# Fitting a minibinder to the helix and strand surface of TusB

The site on TusB, a sulfur relay protein from Vibrio, posed a problem of mixed chemistry. Aromatic and aliphatic side chains lay among glutamates and lysines, next to a strand offering hydroxyl and backbone groups. A binder had to cover the greasy parts without leaving the polar groups stripped of water and unpaired. All structures and binding outcomes here were computed, and none was measured in an experiment.

Target sequence: MLHIIKNETGFKHAQCYLNLHDAIILTQDASYLAGMPLFSEKDNVFVLSEDLQARGLSVESSNNLQVIDFKGFVELTETHENSITWE

Starting binder, a 76-residue minibinder: RNRRVLRAFLASVLEEYKRDPEEAEEEAEERVEEFVEESDDDDVDADEALELVKILFRWLKRNPDAARDFIDILRS

Here is the predicted structure of the unmutated complex.
Amino acid sequence: MLHIIKNETGFKHAQCYLNLHDAIILTQDASYLAGMPLFSEKDNVFVLSEDLQARGLSVESSNNLQVIDFKGFVELTETHENSITWE
Amino acid sequence: RNRRVLRAFLASVLEEYKRDPEEAEEEAEERVEEFVEESDDDDVDADEALELVKILFRWLKRNPDAARDFIDILRS
Repeated sequence: MLHIIKNETGFKHAQCYLNLHDAIILTQDASYLAGMPLFSEKDNVFVLSEDLQARGLSVESSNNLQVIDFKGFVELTETHENSITWE
Repeated sequence: RNRRVLRAFLASVLEEYKRDPEEAEEEAEERVEEFVEESDDDDVDADEALELVKILFRWLKRNPDAARDFIDILRS
């Protein structure tokens, strides 16, 4: 399952539905979460570089979070059969 | 490079897919070729752009409600 998170409220709603192998992509205002220590035990977390740049945020890819662009987002949709958007 | 032009193009393709999926798929190659020619951008590859459009169409067939959400993300 690919979880598309659009803001902090969406992240809070999604938390009890996350399975071990699910992917999370932080988009729009959820980009502000990328700098927080919320994902220390996860390795399928992504954030859009375009949304980071639009908000003036600097976040580097790490073991727990990958910065990807729109091309990467499109490719990510193919690796997961189903997706759901939380806001 | 001008990523905003690509984002706008993808959004327009998805809007058309929402209205008429079969026509959008039939016209996809021609629309991509026109976009690439009009861009005059040597970083825009027609084959790559078409592949992205095809991936998006497959995603929408599996997830019919996703188009609205993705368009919102592209236009934010």

The binder approached mainly through helices 3 and 4 and the loop between them, with helix 1 at one side. Each round made one or more substitutions in the template, the best design up to that point, and was compared with it.

## Helices 3 and 4 and their surroundings

Round 1 made p.Trp59Leu in helix 3, where the tryptophan had rested against the target's Ile4, Thr77 and Ser83 and hydrogen-bonded to that serine. By the model, the variant was far less likely to bind. It could not be placed reliably on the target. Leucine probably covered too little of the surface that the broad indole had occupied.

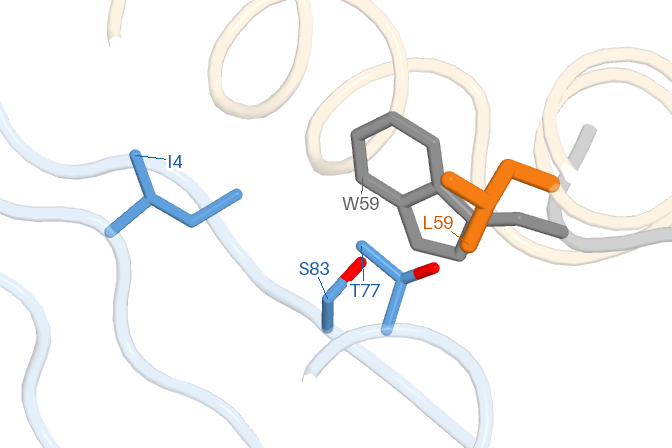
The p.Trp59Leu variant laid onto the earlier pose near target Ile4, Thr77 and Ser83, with the old side chain gray, the new one orange and target residues blue. Dashes in these pictures mark polar contacts in a single prediction; a bond that most other predictions lack is treated as absent in the text.

Round 2 combined p.Leu52Ile + p.Asn63Met. Leu52, in helix 3, had touched target Lys71 and Val74, while Asn63, in the following loop, had lain against target Asn82 and hydrogen-bonded to the backbone of Glu81 and Ser83. The predicted chance of binding fell. Ile52 reached only Val74, and Met63 leaned on Ser83 without the hydrogen bonds. Either loss could have been responsible.

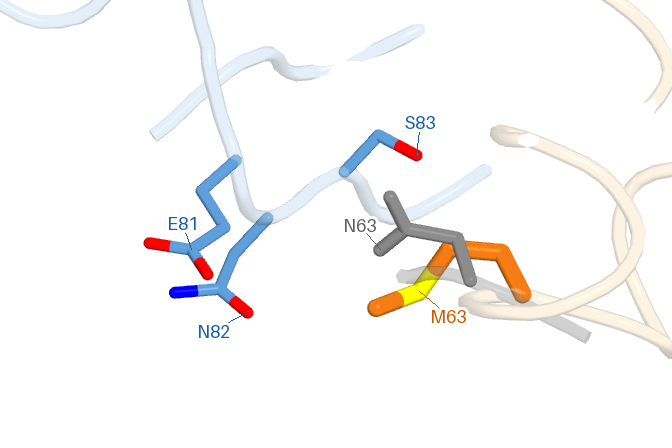
The p.Asn63Met substitution beside target Glu81, Asn82 and Ser83.

In round 3, p.Arg7Tyr replaced a helix 1 arginine that lay against target Phe70. The model rated binding about as likely as before, and the template stayed. Tyrosine kept that contact and added a hydrogen bond to target Glu50, which perhaps only repaid the cost of taking those groups out of water.

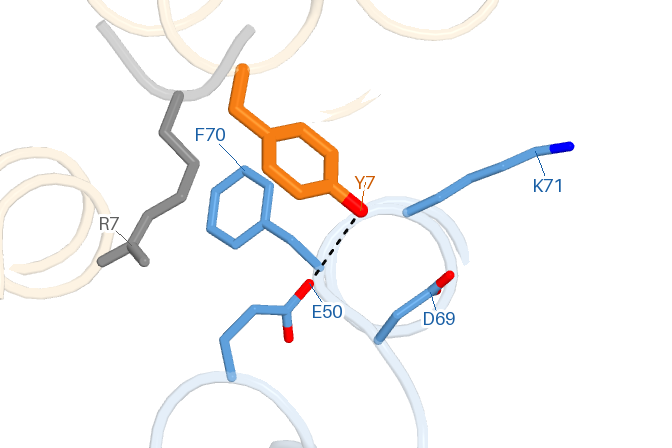
The p.Arg7Tyr substitution with target Glu50, Asp69, Phe70 and Lys71.

Round 4 tested p.Arg62Tyr at the end of helix 3. The arginine had hydrogen-bonded to the backbone of target Thr77 and Glu81 and rested on Glu81. This design was less likely to bind, by the model, and its position on the target was uncertain. A guanidinium group can donate to several backbone carbonyls at once, which a tyrosine hydroxyl presumably could not match.

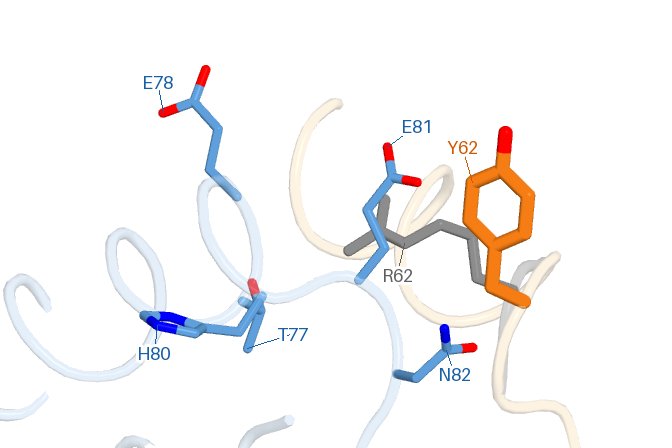
The p.Arg62Tyr substitution near target Thr77, Glu78, His80, Glu81 and Asn82.

Round 5 introduced p.Asp69Gly in helix 4, where the aspartate had packed against and hydrogen-bonded to target Thr85, close to the like charge of target Glu87. The modelled likelihood of binding dropped sharply, and no dependable arrangement of the complex emerged. Glycine removed the charge repulsion, but also the side chain's grip on Thr85, and it may have loosened the helix.

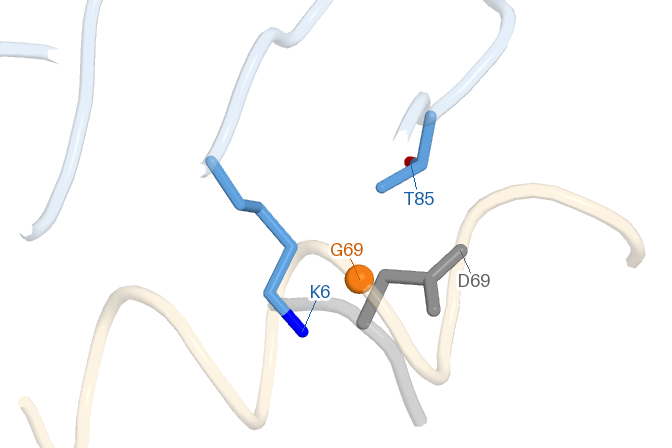
The p.Asp69Gly substitution near target Lys6 and Thr85.

Round 6 paired p.Trp59Phe + p.Ser76Asn. Trp59 still sat against target Ile4, Thr77 and Ser83, and the terminal Ser76 touched target Gln28. The model found this pair more likely to bind, and it became the template. Phe59 kept Thr77 and Ser83 but gave up Ile4 and the hydrogen bond, while Asn76 made a backbone-mediated hydrogen bond with target Arg55. The binder's Phe70 also reached target Thr77. Neither substitution could take sole credit, but a flat aromatic ring seemed sufficient at position 59.

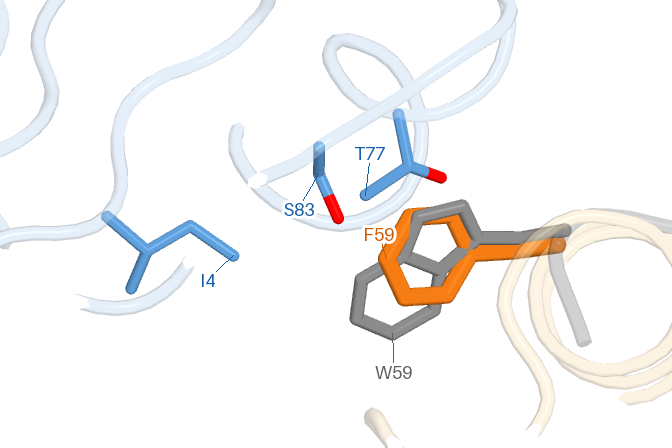
The p.Trp59Phe substitution with target Ile4, Thr77 and Ser83.

Round 7 brought p.Ala66Glu to helix 4, at an alanine with no lasting target contact. Binding became more likely in the prediction, and the glutamate was carried forward. It lay along target Ser83 and Ile84 and hydrogen-bonded to both the backbone and side chain of Thr85. Although the binder's Asn63 lost some hydrogen bonding, the longer side chain apparently paid its way by reaching a strand that alanine could not.

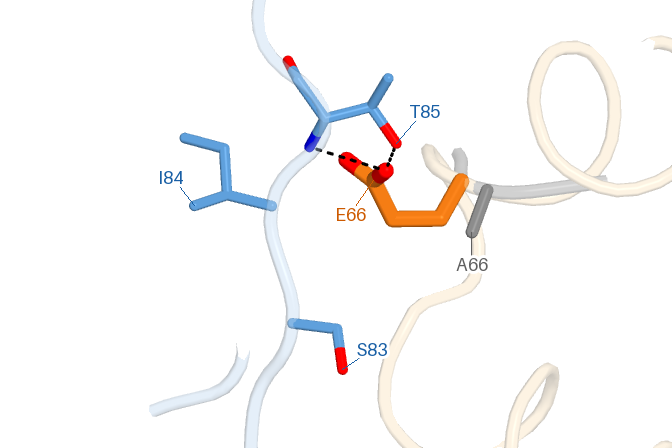
The p.Ala66Glu substitution alongside target Ser83, Ile84 and Thr85.

## The hydrophobic face and the binder's scaffold

Round 8 made p.Leu52Thr, at a leucine that now touched only target Val74. The model judged the variant less likely to bind. Threonine still met Val74, but offered a smaller, more polar surface. Like the earlier isoleucine, it also branches at the beta carbon, which may have suited this helical position less well than leucine.

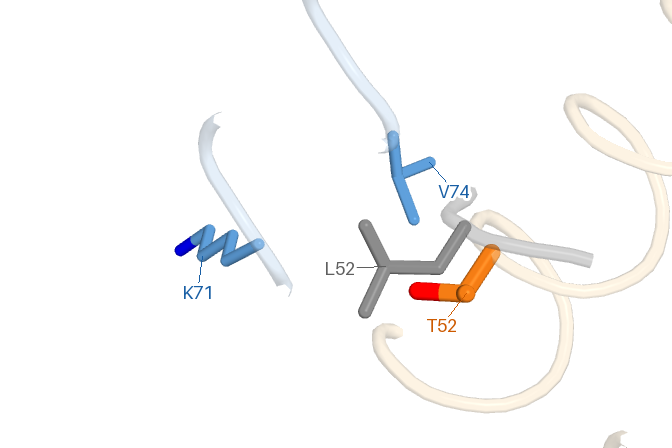
The p.Leu52Thr substitution near target Lys71 and Val74.

In round 9, p.Glu27Gln altered a helix 2 residue with no regular contact with TusB. The predicted likelihood of binding was essentially unchanged, and the template was retained. Glutamine stayed clear of the target too, so this charge seemed to matter little.

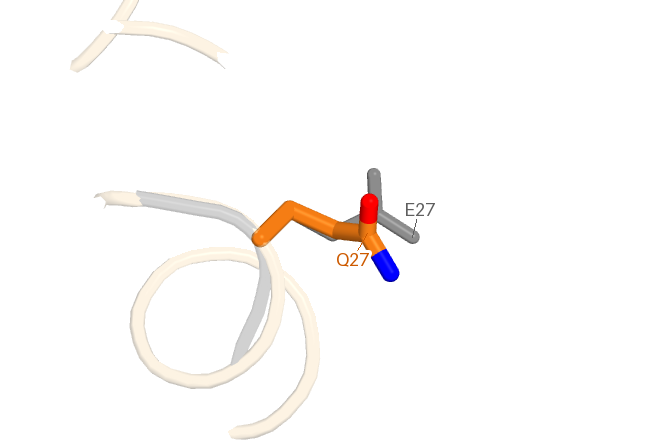
The p.Glu27Gln substitution, with no target residue close enough to draw.

Round 10 shortened a helix 4 side chain with p.Ile73Val. The isoleucine had nestled against target Thr27, Gln28 and Phe73. By the model, binding was much less likely. Valine held on to Phe73 alone, and the binder's Arg62 lost a hydrogen bond to the backbone of target His80. One carbon apparently decided whether the side chain could span this patch.

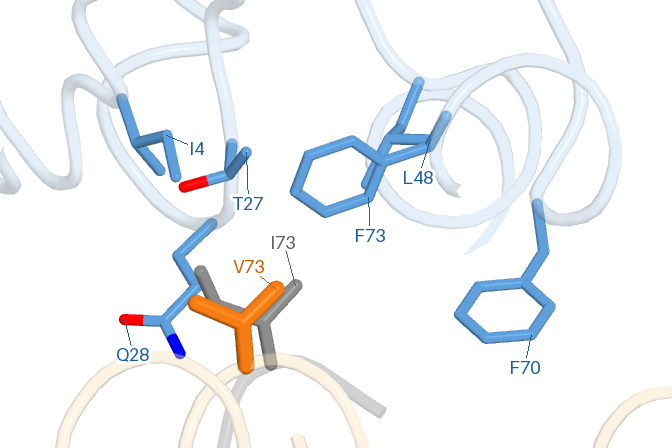
The p.Ile73Val substitution among target Ile4, Thr27, Gln28, Leu48, Phe70 and Phe73.

Round 11 joined p.Ile55Leu + p.Asp72Arg. Ile55, in helix 3, had packed against target Val74 and Glu78, and Asp72, in helix 4, had formed a salt bridge with target Lys6 and a hydrogen bond with Gln28. The result was a design far less likely to bind, according to the model. Leu55 kept the same partners, whereas Arg72 found no stable one. Placing a positive charge near Lys6 was the more obvious suspect, though the two changes were not separated.

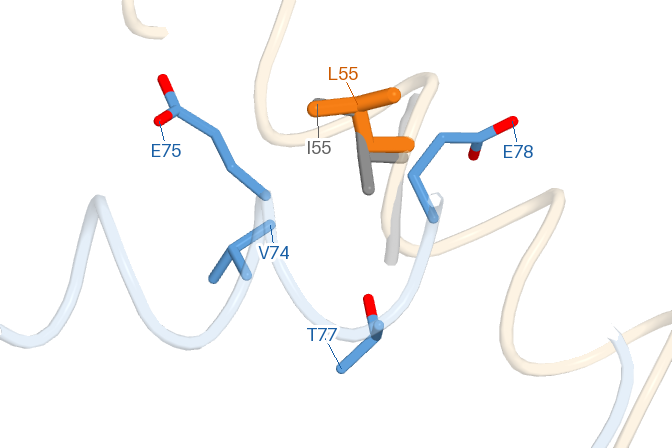
The p.Ile55Leu substitution with target Val74, Glu75, Thr77 and Glu78.

Round 12 tried p.Ile55Lys + p.Asn63Gln. Ile55 lay on target Val74 and Glu78, while Asn63 now touched target Asn82 and Ser83 and bonded to the latter's backbone. The model put the chance of binding lower. Lys55 preserved the packing and added a salt bridge to target Glu75, and Gln63 kept the backbone bond but lost its packing. The exposed salt bridge may have been worth less than a close fit at either position.

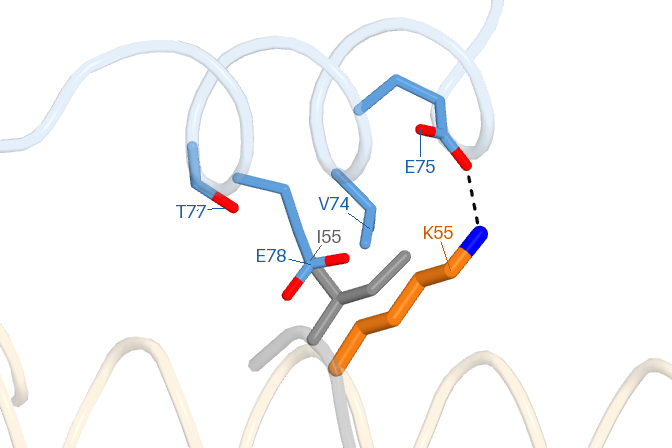
The p.Ile55Lys substitution with target Val74, Glu75, Thr77 and Glu78.

## The centre and margins of the interface

Round 13 made p.Phe59Leu, where the ring had rested on target Thr77 and Ser83. Predicted binding became far less likely. Leucine touched target Thr77 and Glu78 instead, and the binder's Leu52 and Arg62 lost contacts with target Val74 and Glu81, respectively. Together with round 1, this suggested that an aromatic ring here helped seat the whole of helix 3.

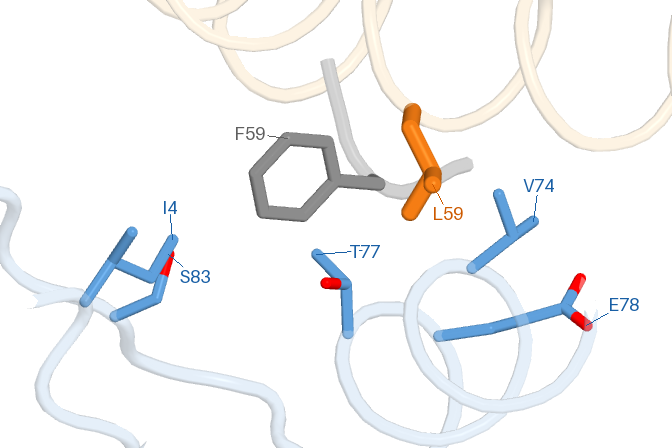
The p.Phe59Leu substitution near target Ile4, Val74, Thr77, Glu78 and Ser83.

Round 14 placed p.Asp40Gly in a binder loop, at a residue that did not engage the target. The model saw no real difference in the likelihood of binding, so the aspartate stayed. Glycine made no contact either, and was presumably easier to accommodate in a loop than in helix 4.

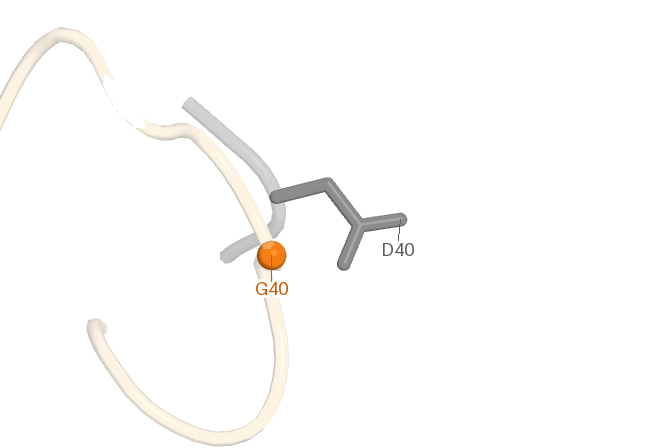
The p.Asp40Gly substitution, with no target residue near enough to show.

Round 15 changed neighbours with p.Asp72Phe + p.Ile73Met. Asp72 had paired with target Lys6 and Gln28, and Ile73 had covered target Thr27, Gln28 and Phe73. This variant was less likely to bind, by the model. Phe72 settled on nothing, Met73 kept only target Phe73, and the binder's Asp69 lost the salt bridge it had acquired with target Lys6. Greater hydrophobic bulk seemed no substitute for shape and charge, though the blame could not be divided.

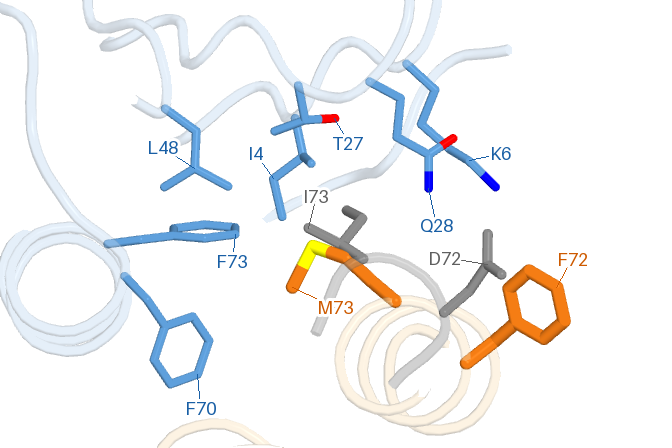
The p.Asp72Phe + p.Ile73Met substitutions near target Lys6, Thr27, Gln28, Phe70 and Phe73.

In round 16, p.Phe35Leu changed a helix 2 residue that had no persistent target contact. The modelled chance of binding rose, and this design became the template. Leu35 also stayed off the target. Elsewhere, the binder's Leu52 regained target Lys71, and its Asp72 lost the hydrogen bond to target Gln28. These shifts did not clearly explain the gain, which may have come from packing within the binder.

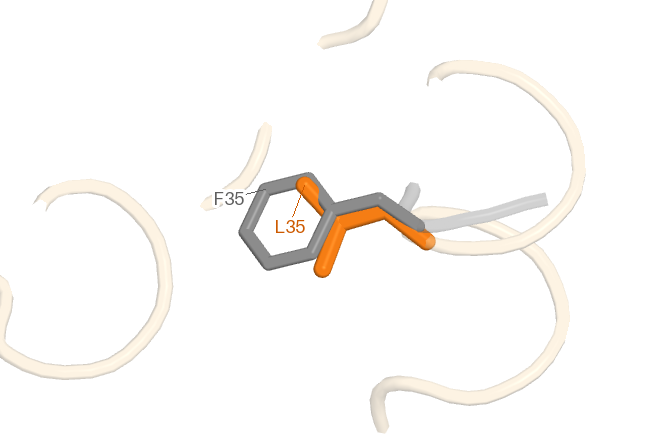
The p.Phe35Leu substitution, with no target residue within drawing range.

Round 17 combined p.Asn63Gln + p.Asp69Lys. Asn63 had engaged target Asn82 and Ser83, and Asp69 had lain on target Thr85, salt-bridged to Lys6 and close to Glu87. The model made binding much less likely. Gln63 switched to hydrogen bonds with Asn82 and the Glu81 backbone, and Lys69 kept Thr85 but lost the salt bridge. The binder's Phe59 and Glu66 both came away from target Ser83. Charge reversal beside Lys6 was a plausible cause, but the longer amide could have contributed.

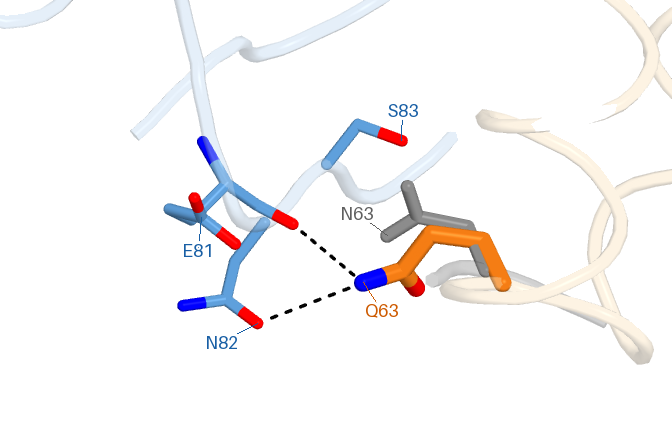
The p.Asn63Gln substitution beside target Glu81, Asn82 and Ser83.

Round 18 made p.Ala49Ile in helix 3, where the alanine had no sustained contact with the target. Binding was predicted to be less likely, and the template stood. Isoleucine did not reach the target either, so the contacts offered no explanation. Crowding within the binder was one possibility.

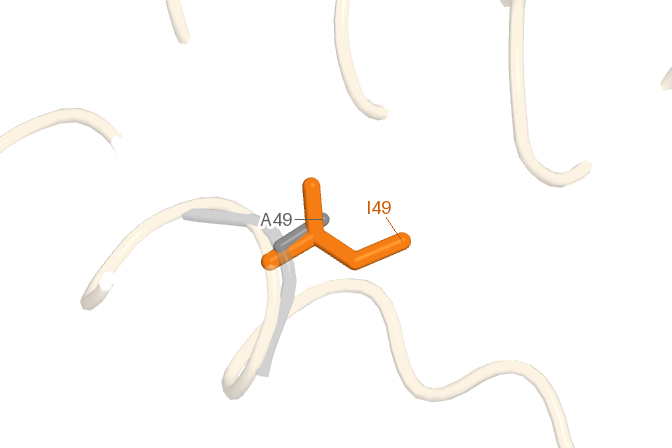
The p.Ala49Ile substitution, with no target residue close enough to appear.

## What TusB asked of a binder

The best design came from round 16 and carried p.Phe35Leu + p.Trp59Phe + p.Ala66Glu + p.Ser76Asn. By the model, it was far more likely to bind than the starting design, and its interface was predicted with confidence.

Final binder: RNRRVLRAFLASVLEEYKRDPEEAEEEAEERVEELVEESDDDDVDADEALELVKILFRFLKRNPDEARDFIDILRN

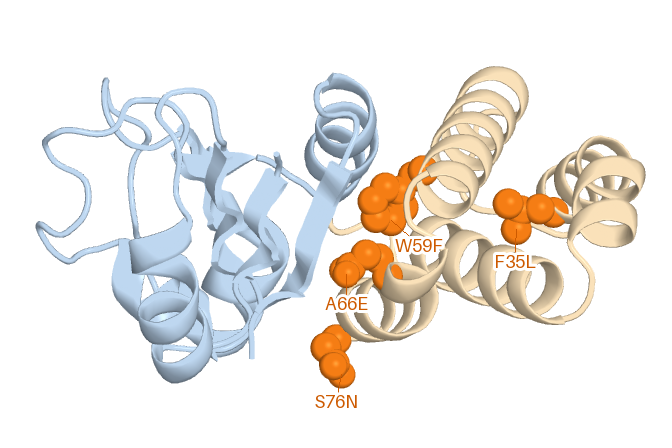
The whole final complex, with the target pale blue, the binder pale orange and side chains that differ from the start as orange spheres.

The predictions favored a closely fitted hydrophobic centre: an aromatic ring at binder position 59 against target Thr77 and Ser83, isoleucine at 73 across target Thr27, Gln28 and Phe73, and leucine at 52 on target Lys71 and Val74. The binder's Ile55, Leu56 and Phe70 also covered target Val74, and its helix 1 and Leu74 gathered around target Phe70, although most of these residues were never varied.

Around that centre, the model favored polar side chains of the right reach and charge. These were arginine at 62 for the target backbone from Thr77 to Glu81, glutamate at 66 for the target strand at Thr85, and aspartate at 69 between target Lys6 and Thr85. Asn63 and Asp72 in the binder also looked worth keeping, though both were changed only in combinations and Asp72 had no steady contact in the final model.

The predictions argued against leucine at 59, smaller side chains at 52 or 73, tyrosine at 62, glycine at 69 and extra bulk at 49 and, less certainly, against positive charges facing the target's Lys6.